# Substitutions in a minibinder against Campylobacter acyl carrier protein

The target was acyl carrier protein from Campylobacter.

Target sequence: MLKSDFLKRLSDLGLSVNDFANLTKLNAGSIYNWNDEKKPIPSWVEPFLVCYEKSTRYEKIKELTKDL

Starting binder sequence: GEEEKREYKENVRKVKRKAEMMERGLLSDLEAEKTELLIPKIFVMAFILTDDQEEREKIGRQMAKVKEEAGTSKEAIRIFMEILKQN

All structures and binding outcomes described here were predicted computationally rather than measured.

## R56Y

The first mutant replaced R56, in binder helix 3, with tyrosine. The arginine had hydrogen-bonded to the backbone of target T24 and rested against target W44. Predicted binding was greatly reduced. The model could not place the mutant reliably, perhaps because a rigid ring could not reproduce arginine's long reach to the backbone. The starting design remained the template, the best design so far and the basis for the next substitution.

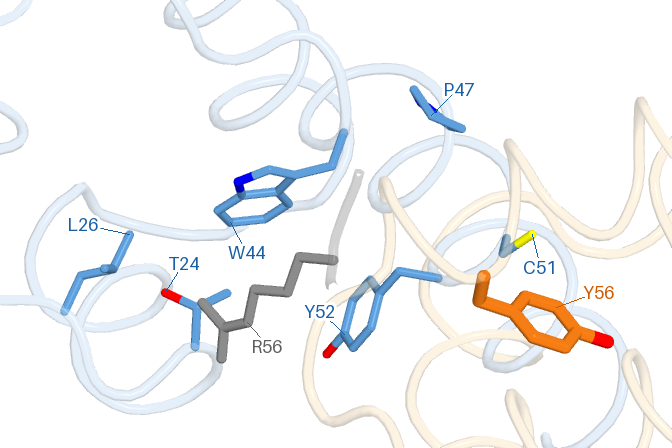
R56Y overlaid on the template's pose, with the old side chain in gray, the new one in orange, and target residues including T24 and W44 in blue. Each close-up shows one of several predicted models, with close polar atoms joined by dashes; the description keeps to bonds found in a majority of the models.

## F47W

F47, in binder helix 2, lay against the aromatic target residues W44 and F48. Changing it to tryptophan was predicted to be very harmful. No dependable binding arrangement emerged, which suggested that the site had too little room for a double ring.

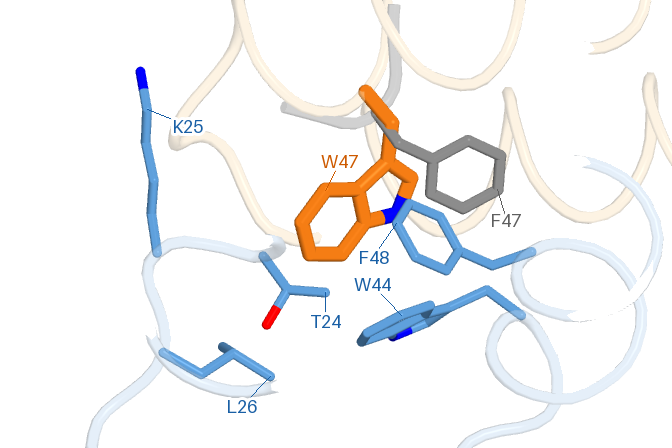
F47W beside target T24, W44 and F48.

## K67N

Asparagine replaced K67, a residue in binder helix 3 with no consistent target contact. By the model, this mutant was far more likely to bind, and it became the template.

N67 settled against target V50, while binder K41 gained contacts with target S55, Y58 and E59. Binder F43 lost its contact with target C51, and binder Q53 and R56 loosened their hold on target W44. A shorter, neutral side chain probably fitted better beside V50 and avoided placing a positive charge near target K54.

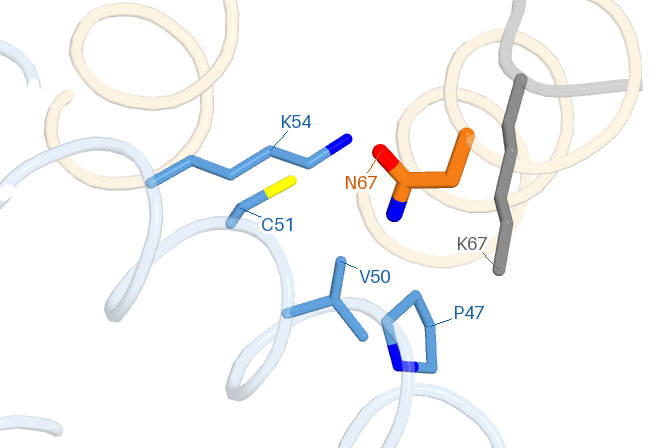
K67N with target P47, V50, C51 and K54.

## K34I

In the new template, K34 of binder helix 2 touched target I61 and hydrogen-bonded to target T65. Substituting isoleucine left predicted binding essentially unchanged, and the lysine was kept. I34 only grazed target Y58, and the hydrogen bond from binder E57 to target S43 disappeared. The lost interactions apparently contributed little.

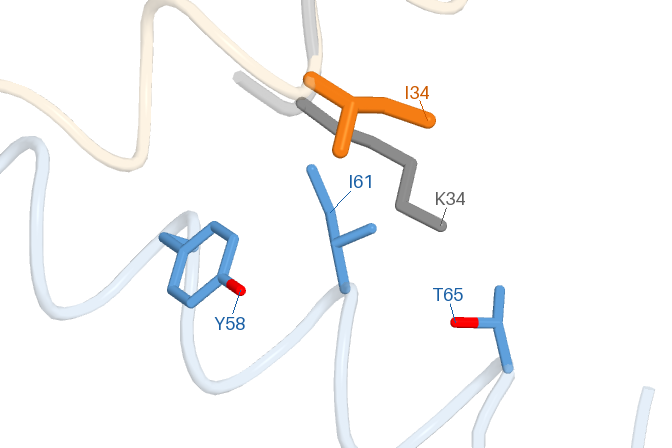
K34I near target Y58, I61 and T65.

## L38G

Glycine removed the side chain of L38, in binder helix 2, which had leaned on target Y58. Predicted affinity was much lower. G38 made only faint contact with the ring, and binder E57 lost its hydrogen bond to target S43. The likely costs were poorer hydrophobic cover for Y58 and a more flexible helix.

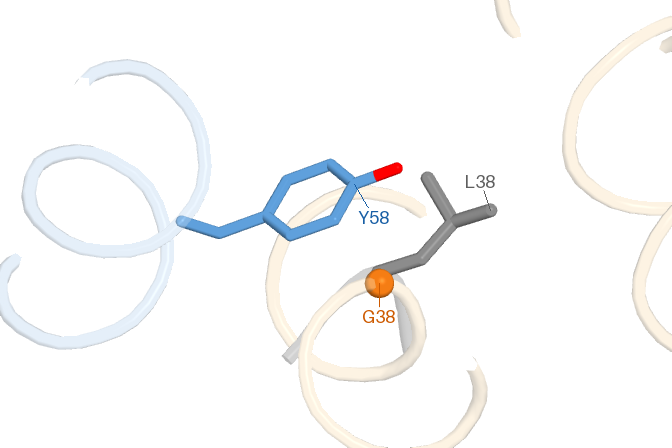
L38G opposite target Y58.

## N67I

Binder N67, which contacted target V50, was changed to isoleucine. The substitution was expected to hurt, so asparagine stayed. I67 touched both P47 and V50 of the target, and binder F43 regained target C51, although binder K41 lost target S55. The added hydrophobic contact did not explain the decline; a small polar amide may simply have suited the neighborhood of target K54 better.

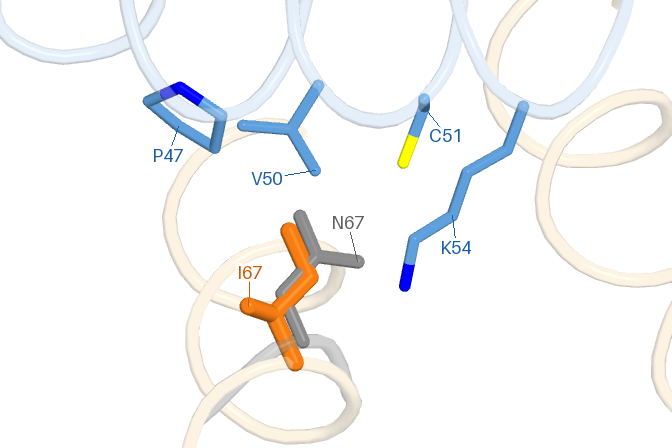
N67I with target P47, V50 and K54.

## R56P

This mutant put proline in place of binder R56, which still hydrogen-bonded to the backbone of target T24. The model rated it far less likely to bind and found no reliable complex. Proline cannot donate that hydrogen bond, and it may also have distorted helix 3.

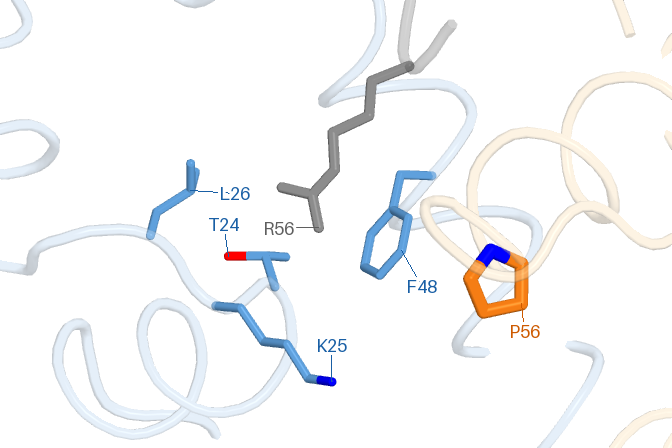
R56P overlaid on the template's pose, near target T24, K25 and L26.

## F47S

Binder F47, nestled among target T24, W44 and F48 in this template, was replaced with serine. Predicted binding was reduced. Of those partners, S47 retained only F48. Binder I48 gained contacts with target L23 and F48, and binder R56 with target T24, but binder K41 and A64 lost target S55 and P47, respectively. The neighbors seemingly could not make up for the missing ring on this aromatic patch.

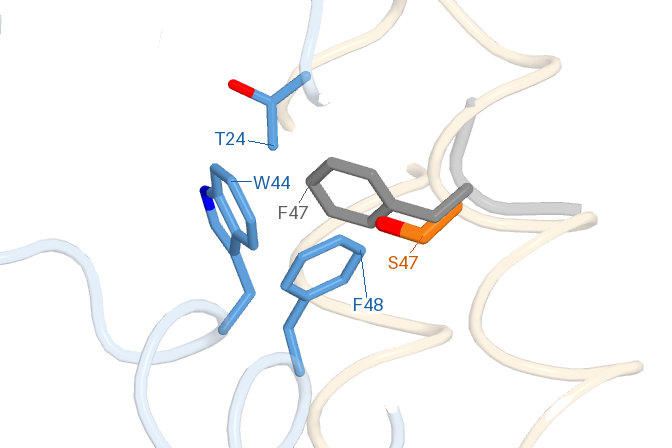
F47S facing target T24, W44 and F48.

## R56K

Lysine preserved the positive charge of binder R56 while changing the group that bonded to the backbone of target T24. The substitution was predicted to be strongly harmful. K56 merely brushed target T24 and W44, without the hydrogen bond, and binder K41 and E57 lost interactions with target S55 and S43, respectively. Charge alone appeared insufficient: the position probably needed arginine's length and guanidinium group.

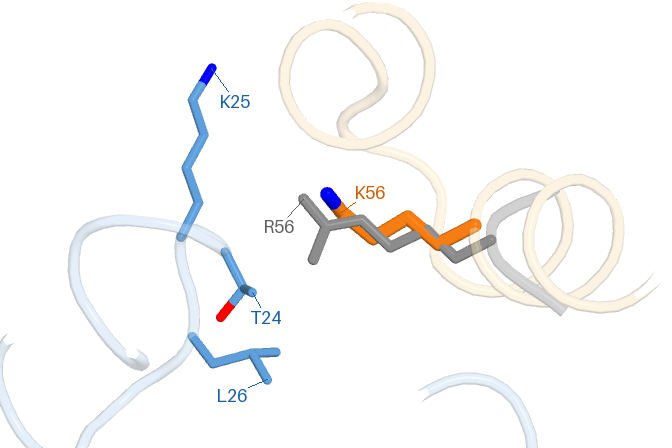
R56K beside target T24, K25 and L26.

## G60K

G60, in binder helix 3, made slight contact with target W44 and P47. With lysine there, predicted affinity was far lower, and the model could not settle on a bound arrangement. Glycine probably let the helix approach the target closely, leaving no space for a long, charged side chain.

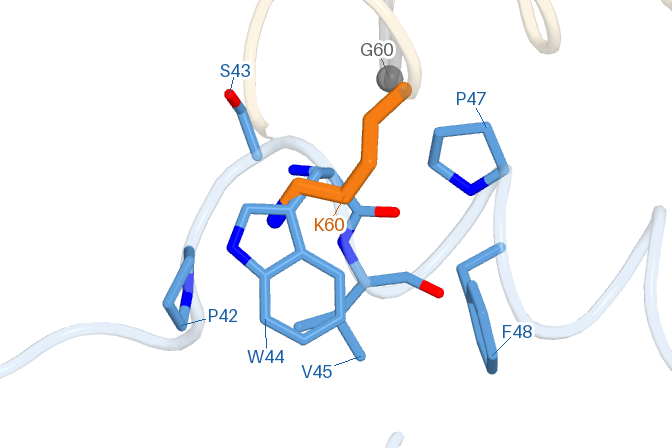
G60K overlaid on the template's pose, near target S43, W44 and P47.

## V44Q

Glutamine replaced V44 of binder helix 2, which sat against target F48, C51 and Y52. Predicted binding was sharply reduced. Q44 kept F48 and Y52 but lost C51. Binder L38 and K41 also lost their packing against target Y58, and K41 its contact with target S55. A longer, polar side chain in this hydrophobic patch may have disturbed the seating of the helix.

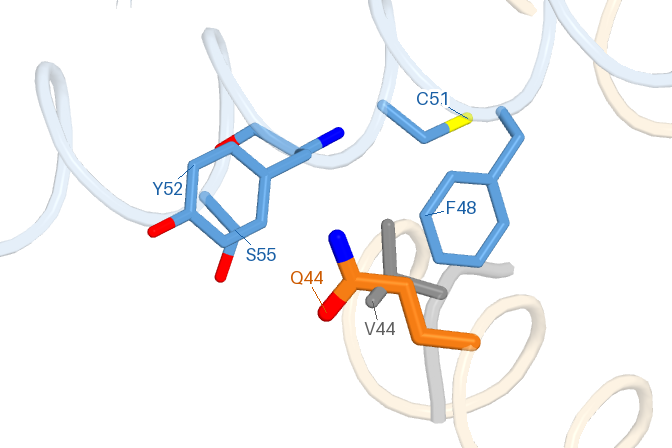
V44Q among target F48, C51, Y52 and S55.

## F47Y

Tyrosine added a hydroxyl to the ring of binder F47, which contacted target T24, W44 and F48. This was expected to hurt severely. The mutant had no trustworthy placement, possibly because the hydroxyl was crowded or buried without a partner. Taken with tryptophan and serine, the result suggested a snug site that tolerated enlargement even less than truncation.

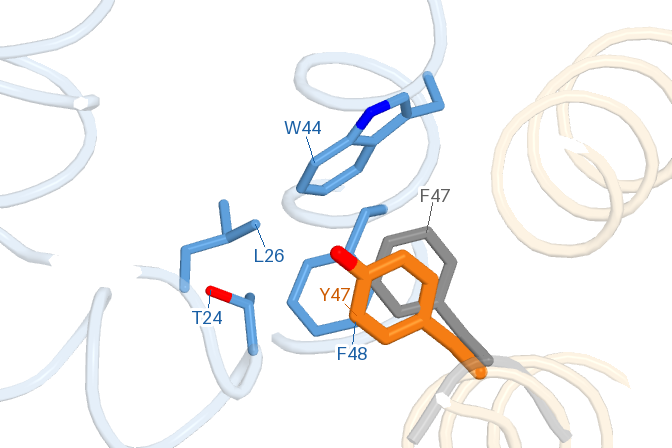
F47Y with target T24, L26, W44 and F48.

## I48M

I48 of binder helix 2, in light contact with target L23 and K25, was changed to methionine. The mutant was less likely to bind, by the model. M48 pressed against L23 and made a backbone hydrogen bond to K25, but binder K41 lost packing against target S55 and E59. The longer, more flexible side chain may have gained local contact at the expense of the fit elsewhere.

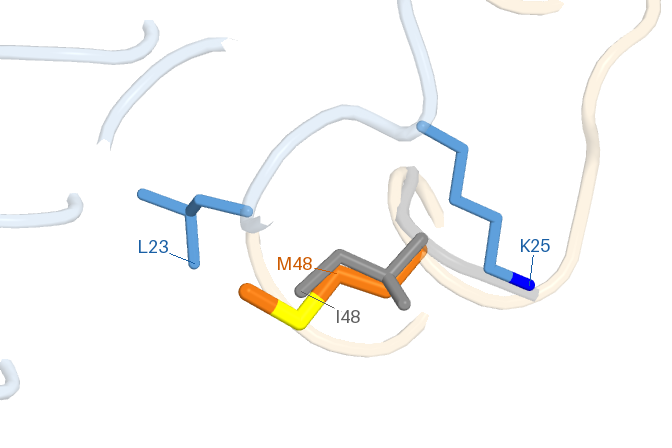
I48M next to target L23 and K25.

## I48G

The same binder isoleucine, beside target L23 and K25, was next replaced with glycine. Predicted affinity was much lower. G48 made a backbone hydrogen bond to K25 but offered nothing to L23; binder F43 gained target C51, while binder K41 lost target S55. The position seemed to need a compact hydrophobic side chain, and glycine may also have weakened the helix.

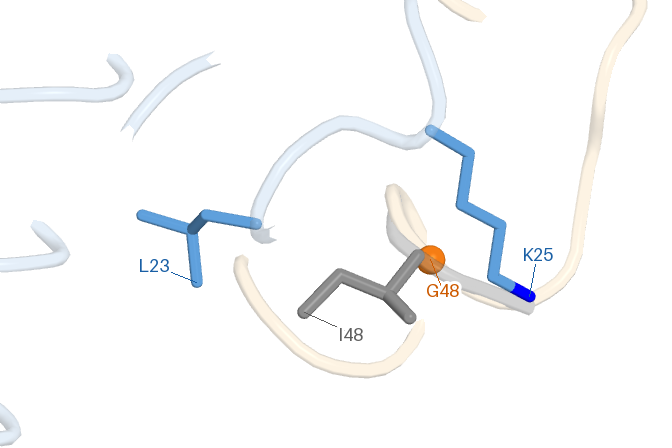
I48G next to target L23 and K25.

## L38F

Phenylalanine took the place of binder L38, opposite target Y58. The model judged this mutant far less likely to bind and gave it no dependable position on the target. Since both removing and enlarging the side chain were costly, leucine's size and shape probably mattered as well as its hydrophobicity.

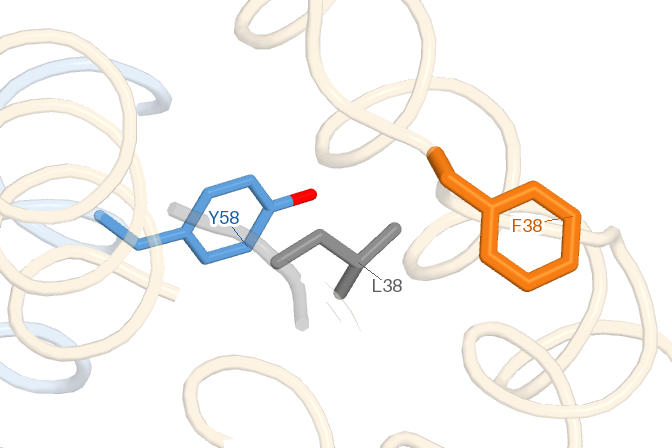
L38F overlaid on the template's pose, opposite target Y58.

## P40G

P40, within binder helix 2, rested on target C51 and K54 and was changed to glycine. Predicted binding was improved, and P40G joined K67N in the template.

G40 only skimmed target C51, K54 and S55. However, binder E36 formed a salt bridge with target K54, binder F43 regained target C51, and binder K34 reached target Y58. Removing the proline ring may have relaxed the helix and let these neighbors approach the target.

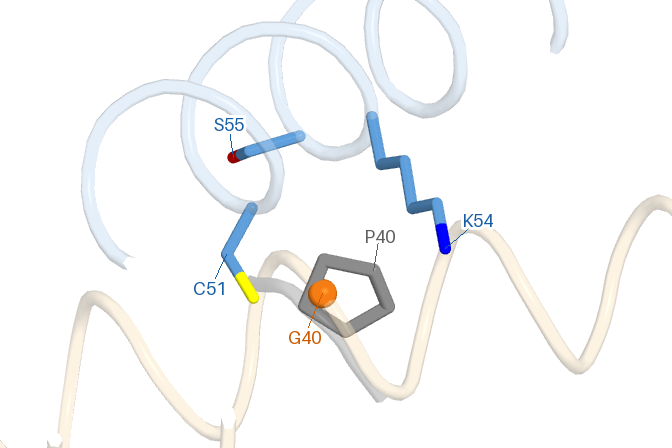
P40G facing target C51, K54 and S55.

## L37Y

L37 of binder helix 2 lay across target K54, R57 and Y58. Tyrosine there was predicted to be harmless but of no clear benefit, and it was not carried forward. Y37 kept those contacts, reached target I61 and hydrogen-bonded to R57, while binder E36 added packing against K54. The site appeared to have room for a ring, though the contacts did not explain the lack of a gain.

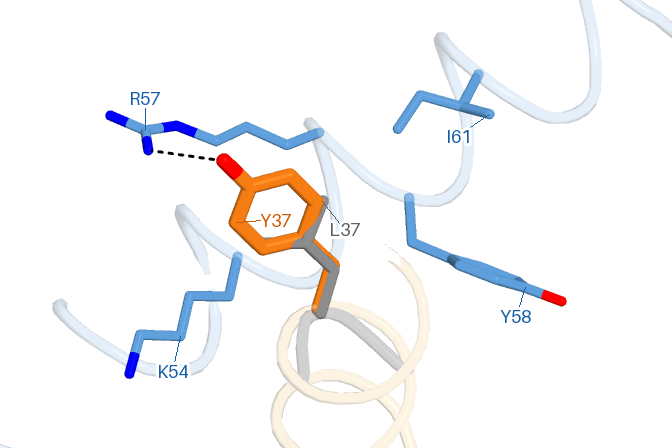
L37Y with target K54, R57, Y58 and I61.

## Q53L

Leucine replaced Q53 of binder helix 3, which had only glancing contact with target W44. Predicted affinity stayed about the same, and the template kept glutamine. L53 made no persistent target contact, suggesting that this position contributed little.

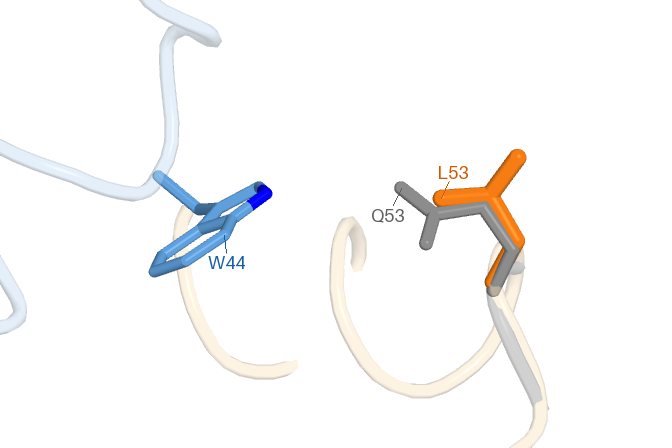
Q53L near target W44.

## The highest-ranked design

The best design in the series carried K67N and P40G. By the model, it was far more likely to bind than the starting design, and its interface was predicted with confidence. In this complex, binder N67 also hydrogen-bonded to target K54.

Final binder sequence: GEEEKREYKENVRKVKRKAEMMERGLLSDLEAEKTELLIGKIFVMAFILTDDQEEREKIGRQMAKVNEEAGTSKEAIRIFMEILKQN

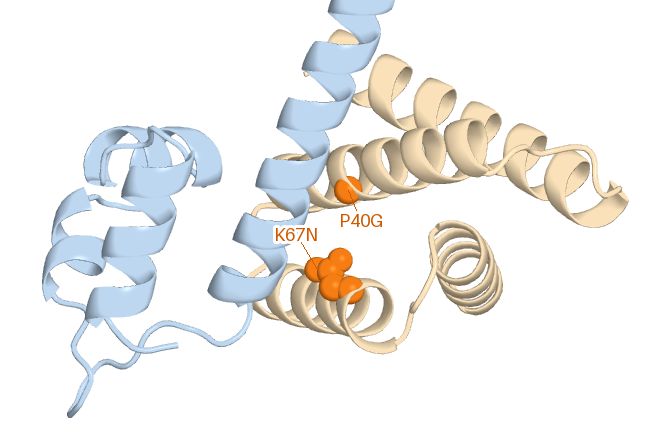
The whole final complex, with the target in pale blue, the binder in pale orange, and side chains that differ from the start as orange spheres.

## What the target wants from a binder

The predictions favored closely fitted hydrophobic side chains along binder helix 2: L38 against target Y58, V44 against target F48, C51 and Y52, F47 against target T24, W44 and F48, and I48 against target L23. On binder helix 3, they favored R56 for reaching the backbone of target T24, and the small, neutral, polar N67 beside target V50 and K54. Glycine was preferred to proline at binder position 40 and to lysine at position 60, probably because it allowed a close approach. Salt bridges from binder E36 and K41 to target K54 and E59, respectively, accompanied this fit, though neither was tested by substitution.

Binder positions 34, 37 and 53 each tolerated the one substitution tried. Elsewhere, the predictions argued against enlarging or truncating binder L38 or F47, lengthening or removing the side chain of I48, putting a longer polar residue at position 44, placing lysine or isoleucine at position 67, and replacing R56, even with another positive residue.